# A helical minibinder for a colicin import membrane protein

A lone arginine projects from the target's helical binding face, just beyond a stretch of methionine and valines that gives way to small and polar residues. The target is a colicin import membrane protein from Bacillota, possibly a single domain of it.

Target sequence: MALSSIMTGALLSANTSRQMAHVQSAVKSRMDGHAGVLDSEIKLDSARGGDTKKKQEELDELQKKASELAETTINTLTTANEDLKKAAKEDQEVQRAEKAAEKKKAEKAAEKKKAEKEAAEERIEKAAEASATETTEATEGVRVVTTEGSTSEHVSIDVVSEGALVSTGTVTEPVGKNVDVKV

The starting binder has 67 residues, with two helices joined by an acidic loop: SEAQIRRIRKIFAGQIQALLNLLQDVIETSDDDDDDDDDDFIEEIEMIIELRAQIQQQNQQALEALQ

The two are predicted to dock like this:
């Protein structure tokens, strides 16, 4: 599974923070080692009756700096974890927004297609009604001359009634070549 | 993705500040006395230089991943 760009950046930053903590720990380890040496020297100087004040001040300061570095190391790792959690939340929000936008886009496309289909069907229905009305007027005109027009024209149209029902689907089929002329 | 770029820049700035603080600690706690091992000071400086290079590289990679 491919990592998102947000999570890729967050994991890289977390890796850098782990390396920072490693270097901080190495420096603290050296400080602790130096403090151990100072502590031994103080004990030796004290046993000989020497003055230990300066070395004790150096030891106290070094131990303070080592303690502060340990705290900073913990804060480095804690901040990295917090940043990773924030990135995961942001990544989830971005993915959710992208999915919603794609769904909305698909819904608009489907609605547009449906509206176009309904409009096309309405135009075909209106054309069919106009044809039926004109046919009715022709039949009505024949009825005005009732005696002669009652039968023959409708016989020639009987085939068309089925064609009219499928005229939309067969518009390309009735290229008209086969149904040339009454025939 | 502007917010993500701001986050990466903020993280980068924090890492650089922590590196500078670490460099200062190395300098302030380095003992030039003969008991001091110059190799320890040099090694710690080299680790900080390498860490700076890693921070810059990973920040660049993180920004590229957002494009």
């Amino acid at each position: 599974m491919a990592l998102s760009s947000i999570m890729t950046g967050a994991l890289l930053s977390a890796n850098t923070s782990r390396q920072m903590a490693h270097v901080q720990s190495a420096v603290k380890s050296r400080m602790d080692g130096h403090a151990g040496v100072l502590d031994s020297e103080i004990k030796l100087d004290s046993a000989r009756g020497g003055d230990t004040k300066k070395k004790q001040e150096e030891l106290d300061e070094l131990q303070k700096k080592a303690s502060e570095l340990a705290e900073t190391t913990i804060n480095t790792l804690t901040t990295a974890n917090e940043d990773l959690k924030k990135a995961a939340k942001e990544d989830q929000e971005v993915q959710r927004a992208e999915k919603a936008a794609e769904k909305k886009k698909a819904e608009k496309a489907a609605e547009k297609k449906k509206a176009e289909k309904e409009a096309a069907e309405e135009r075909i229905e209106k054309a069919a009604e106009a044809s039926a009305t004109e046919t009715t007027e022709a039949t009505e005109g024949v009825r005005v001359v009732t005696t002669e027009g009652s039968t023959s024209e409708h016989v020639s149209i009987d085939v068309v009634s089925e064609g009219a029902l499928v005229s939309t689907g067969t518009v390309t089929e009735p290229v008209g070549k086969n149904v040339d002329v009454k025939v | 993705s502007e917010a993500q770029i701001r986050r990466i820049r903020k993280i980068f700035a924090g890492q650089i500040q922590a590196l500078l603080n670490l460099l200062q600690d190395v300098i302030e706690t380095s003992d030039d006395d003969d008991d001091d091992d110059d190799d320890d000071f040099i090694e710690e400086i080299e680790m900080i230089i390498e860490l700076r290079a890693q921070i810059q590289q990973q920040n660049q990679q993180a920004l590229e991943a957002l494009q």

All structures and binding outcomes here come from computed predictions of the interface, not from measurement. Each step mutates the baseline, the best design so far, beginning with the starting binder.

## The central face and its flanks

Step 1 combines L51I and Q54F in helix 2, and predicted binding is sharply reduced. Binder L51 lies against target Q19, M20 and V23, while Q54 only grazes target T16 and Q19. The variant has no reliable placement. Branching near the backbone at 51 or a bulky ring at 54 could each spoil the fit.

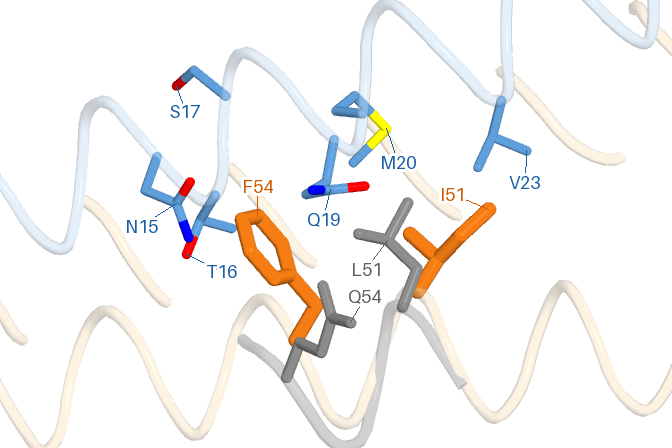
L51I and Q54F, placed in the baseline's pose near target T16, Q19, M20 and V23, with old side chains gray, new ones orange and target residues blue. The close-ups each come from a single predicted structure, whose polar contacts are dashed; only those that persist from model to model count as bonds in the text.

With L22V and D35K, step 2 comes out far behind in the prediction. Binder L22, in helix 1, covers target V23, Q24 and V27, whereas loop residue D35 has no lasting contact. No convincing complex emerges. Valine's shorter reach is the likelier cause, though the charge reversal may contribute.

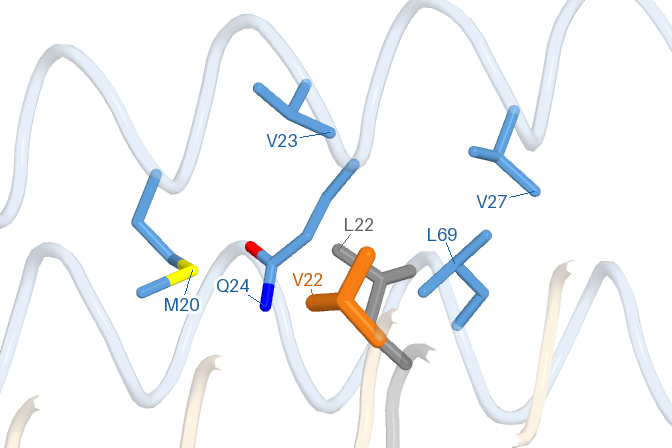
L22V beside target V23, Q24 and V27.

Step 3, V26I with A62K, is predicted to bind much worse. Binder V26 in helix 1 touches target V27, and A62 in helix 2 sits over target G9. The model cannot place the variant with confidence. Alanine against glycine suggests a close approach with little room for lysine, but the larger isoleucine may also interfere.

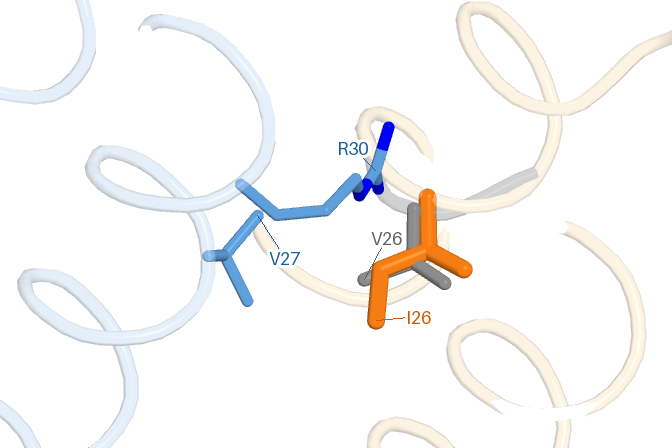
V26I, placed in the baseline's pose near target V27 and R30.

Step 4 makes L51Y alone, and predicted affinity decreases steeply. Leucine's packing on target Q19, M20 and V23 gives way to an uncertain pose. A rigid ring with a polar tip probably fits poorly where a compact aliphatic side chain sat.

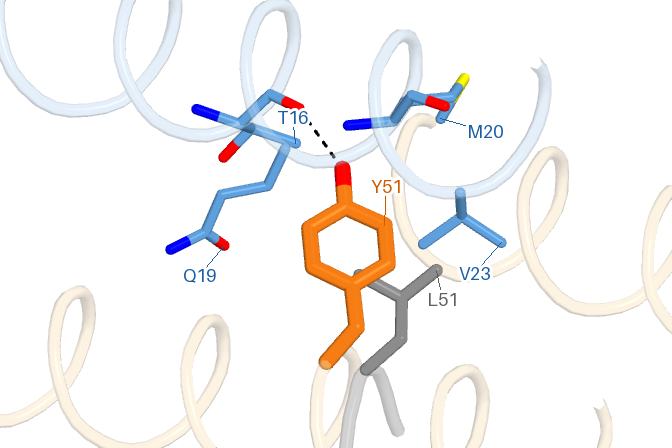
L51Y among target T16, Q19, M20 and V23.

T29D, in step 5, leaves the design far less likely to bind, by the model. At the end of helix 1, binder T29 hydrogen-bonds to target R30 and packs against target M31 and L62. Aspartate might seem a natural partner for the arginine, yet no dependable pose results. It may be costly to lose threonine's methyl group and put a charge beside nonpolar residues.

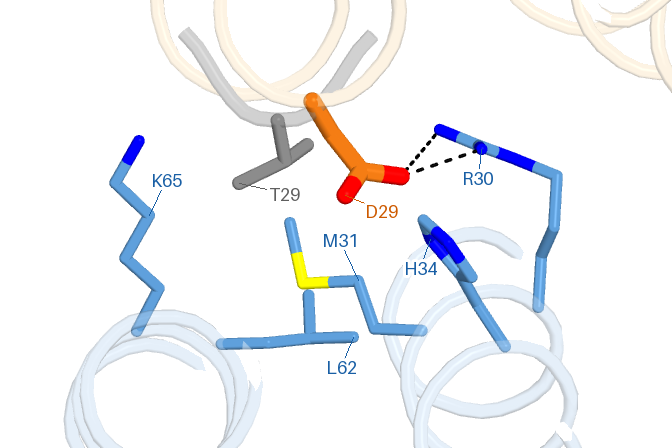
T29D near target R30, M31, H34 and L62.

In step 6, I55A greatly reduces predicted binding. Binder I55 in helix 2 rests on target T16, and with alanine the placement becomes unreliable. The bulk of isoleucine plausibly fills space at the interface or supports the binder's own helix pairing.

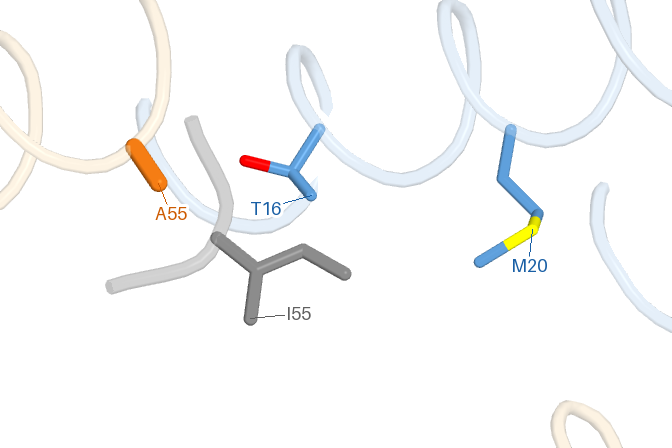
I55A, placed in the baseline's pose near target T16 and M20.

Step 7 pairs E44F with Q58L in helix 2 and falls far behind in the prediction. Binder E44 packs on target V27 and forms a salt bridge with target R30. Binder Q58 touches target L12 and hydrogen-bonds to target T16. Neither replacement can make those polar bonds, and the model settles on no clear pose. The mutations cannot be judged separately.

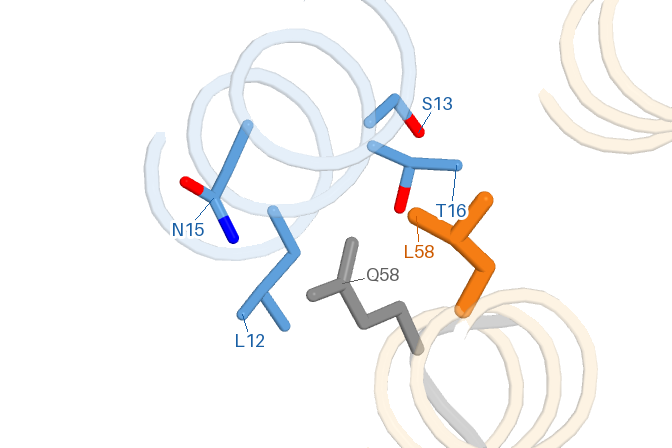
Q58L, placed in the baseline's pose near target L12, N15 and T16.

## Around the target's M31 and R30

Step 8 makes D25L in helix 1, and predicted affinity increases. The aspartate barely reaches target M31 and L69, whereas leucine packs against both and against target K65. A nonpolar side chain likely suits this patch better than a carboxylate. Elsewhere, binder Q54 gains a hydrogen bond to target Q19, while binder I11 and L66 lose their packing on target D83 and I6, respectively. D25L enters the baseline.

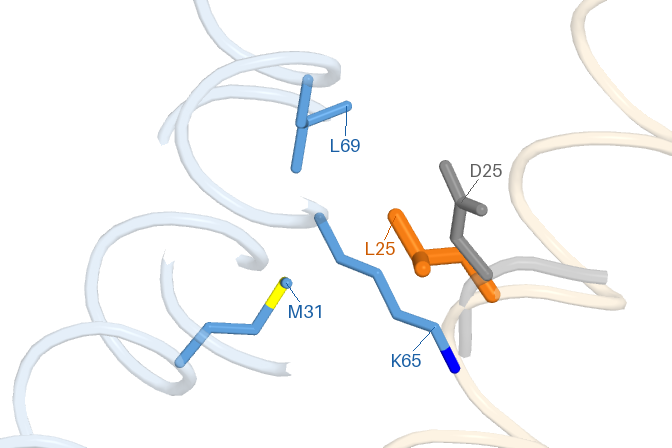
D25L beside target M31, K65 and L69.

E44L and Q58N together, in step 9, come out ahead in the prediction. Binder L44 gives up the salt bridge but packs on target A26, V27 and R30. Binder Q58, which in this baseline only packs on target L12, becomes an asparagine that hydrogen-bonds to the L12 backbone and to target N15, and packs on target L12 and T16.

Binder I8 and F12 also settle onto target G9 and L12, respectively. In exchange, binder T29 loses its hydrogen bonds to target R30, D31 leaves target H34, and R7 comes near the like charge of target K86. Broader packing at 44 and a shorter amide at 58 may both help, but neither is tested alone. Both mutations are carried forward.

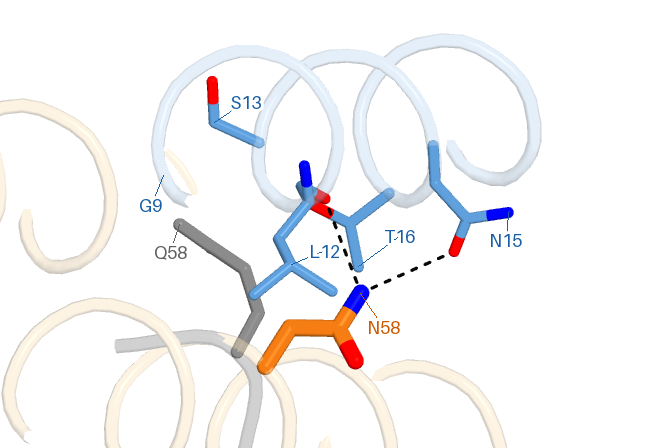
Q58N near target L12, N15 and T16.

## The binder's first turns and the target's polar stretch

Step 10, Q15K in helix 1, is predicted to bind worse. Glutamine hydrogen-bonds to target T16, S17 and the S13 backbone. Lysine keeps these partners and adds a further bond to S13 and packing on S17. Binder A18 and Q61 gain contacts too, but I8 loses target G9, and F12 loses target L12 and S13. That packing may be worth more than the additions.

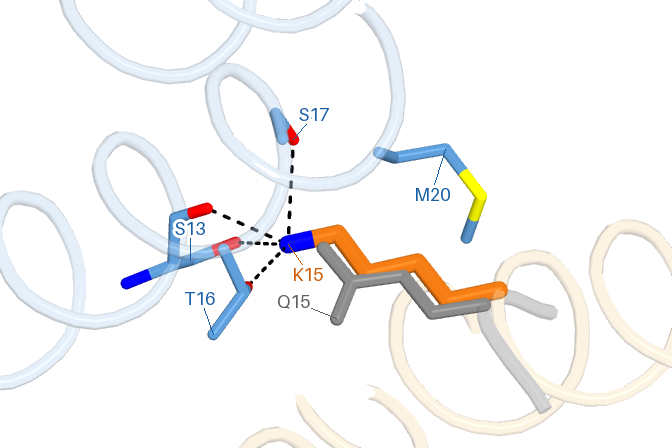
Q15K beside target S13, T16 and S17.

Predicted binding is essentially unchanged by K10R in step 11. Neither side chain at this helix 1 position holds a contact with the target, and the charge is preserved. The baseline keeps lysine.

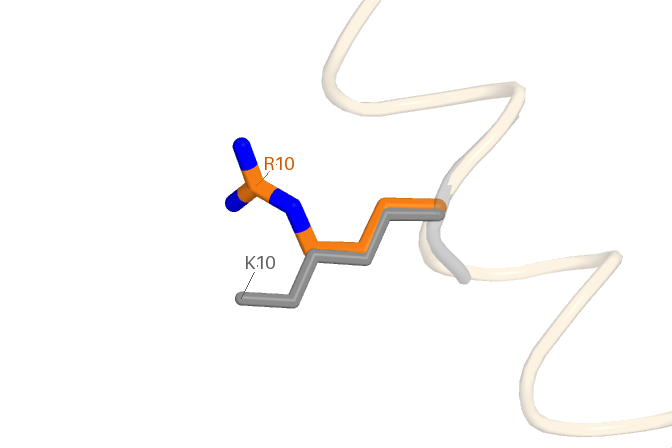
K10R, with no target residue close enough to be drawn.

Step 12 introduces F12W and L66Q, and predicted affinity decreases. Binder F12 packs on target L12 and S13, but tryptophan finds no steady contact, perhaps because it is too large. At the end of helix 2, Q66 trades leucine's packing on target S5 for a hydrogen bond to its backbone. Binder Q15 and N58 lose hydrogen bonds to target S13 and N15, respectively, and Q54 leaves target T16. Either mutation could be responsible.

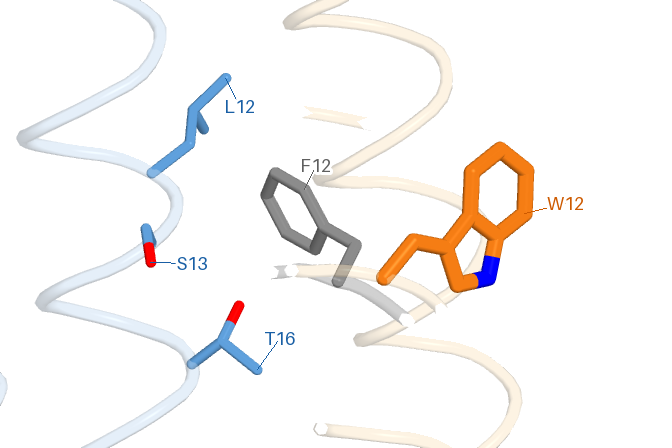
F12W near target L12, S13 and T16.

With R7Y, step 13 comes out behind in the prediction. Binder R7 in helix 1 forms a salt bridge with target E90, despite lying near target K86. Tyrosine hydrogen-bonds to target D83 instead, and binder Q54 loses its packing on target T16. The salt bridge appears to outweigh the nearby repulsion.

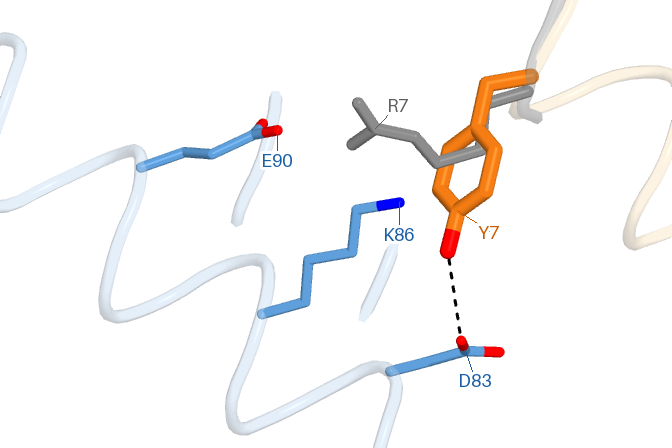
R7Y near target D83, K86 and E90.

Step 14, I11T with Q54N, is less likely to bind, by the model. Binder I11 only brushes target S13 and D83, and threonine brushes S13 alone. Position 54 shifts from packing on target T16 to packing and hydrogen bonding with target Q19. Binder Q15 and N58 gain hydrogen bonds, but I8 and F12 lose their packing, as in step 10.

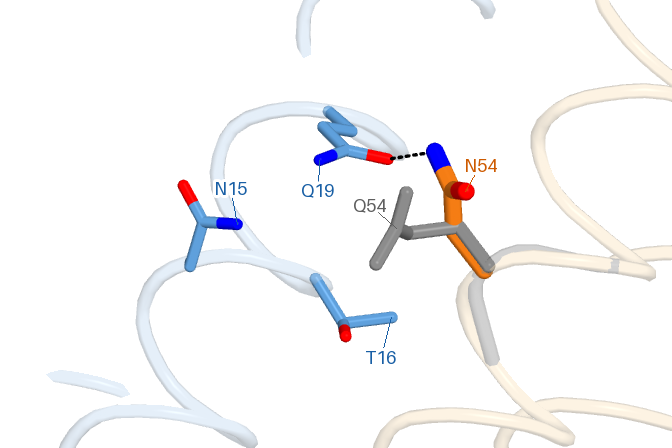
Q54N near target N15, T16 and Q19.

## Along both binder helices

In step 15, L22K and L66Q sharply reduce predicted binding. Binder L22 now packs on target V23, Q24, V27 and L69, while L66 touches target S5. The variant cannot be placed reliably. Since step 12 retains a pose with L66Q, the likelier cause is a lysine charge in the largely nonpolar patch around position 22.

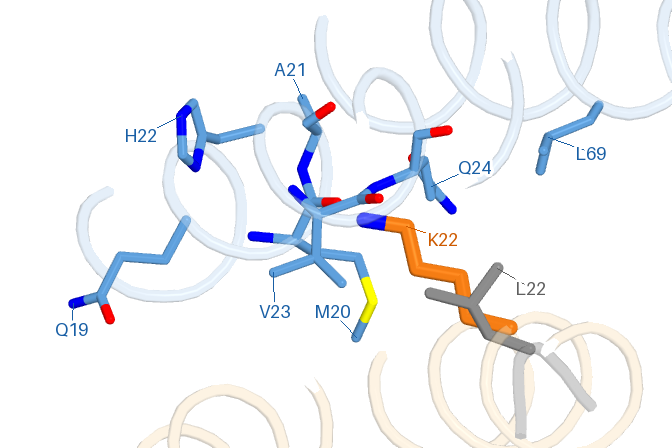
L22K, placed in the baseline's pose near target M20, V23, Q24 and L69.

Step 16 makes Q54N alone, and it comes out about level in the prediction. Asparagine again exchanges target T16 for a hydrogen bond and packing with target Q19, apparently an even trade. The baseline keeps glutamine. This points to I11T as the cause in step 14, perhaps because threonine supports helix 1 less well.

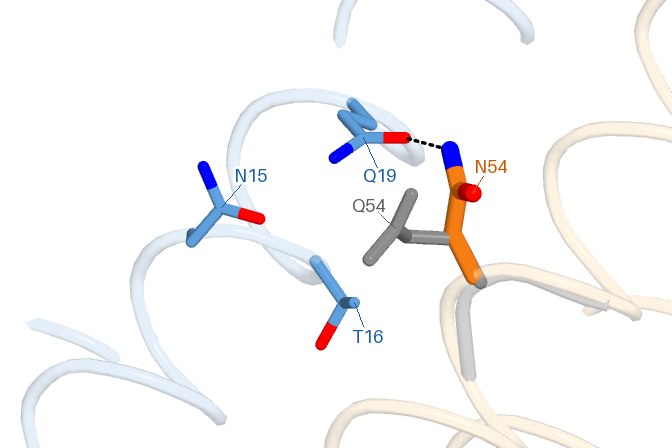
Q54N alongside target N15, T16 and Q19.

I8L and I11L, in step 17, are predicted to bind far worse. Position 8 loses its contact with target G9, while position 11 still only skims target S13 and D83. Binder F12 comes away from target L12 and S13, and Q15 loses its bond to the S13 backbone, although Q15 and N58 gain other hydrogen bonds. Side-chain shape seems to matter here, but the contacts do not fully explain so large a drop.

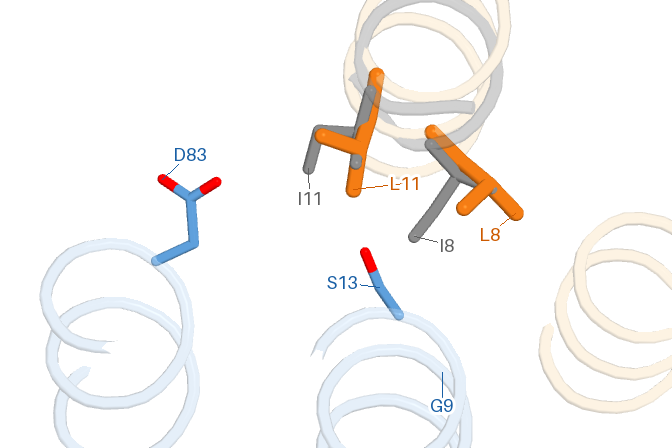
I8L and I11L near target G9, S13 and D83.

## The whole interface

The best design is the one from step 9, carrying D25L, E44L and Q58N. It is predicted to bind far better than the starting binder, with a confidently modelled interface.

Final sequence: SEAQIRRIRKIFAGQIQALLNLLQLVIETSDDDDDDDDDDFIELIEMIIELRAQIQQNNQQALEALQ

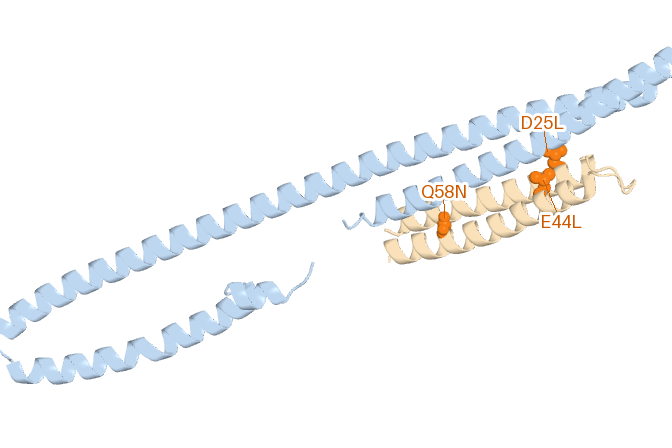
The final complex, with the target pale blue, the binder pale orange and side chains that differ from the start as orange spheres.

The predictions favor aliphatic packing along the target's face from M20 to M31 and onto its L69. Leucines at binder positions 22, 25, 44 and 51 supply much of it, with isoleucine at 55 against target T16. Binder I8 and F12 cover target G9, L12 and S13, and variants that lose this packing fare worse in the model, even when they gain hydrogen bonds. Isoleucine is also favored at 11, despite its slight contact.

The preferred polar residues are glutamine at binder position 15 and asparagine at 58 for the target's stretch from L12 to S17, threonine at 29 beside target M31, and arginine at 7 for target E90. The salt bridge from position 44 to target R30 appears dispensable, and positions 10 and 54 tolerate the conservative swaps tried. The predictions argue against tyrosine at 51, alanine at 55, aspartate at 25 or 29, lysine at 15 and tyrosine at 7. Less certainly, because they come paired with other mutations, they also disfavor valine or lysine at 22, tryptophan at 12 and lysine at 62.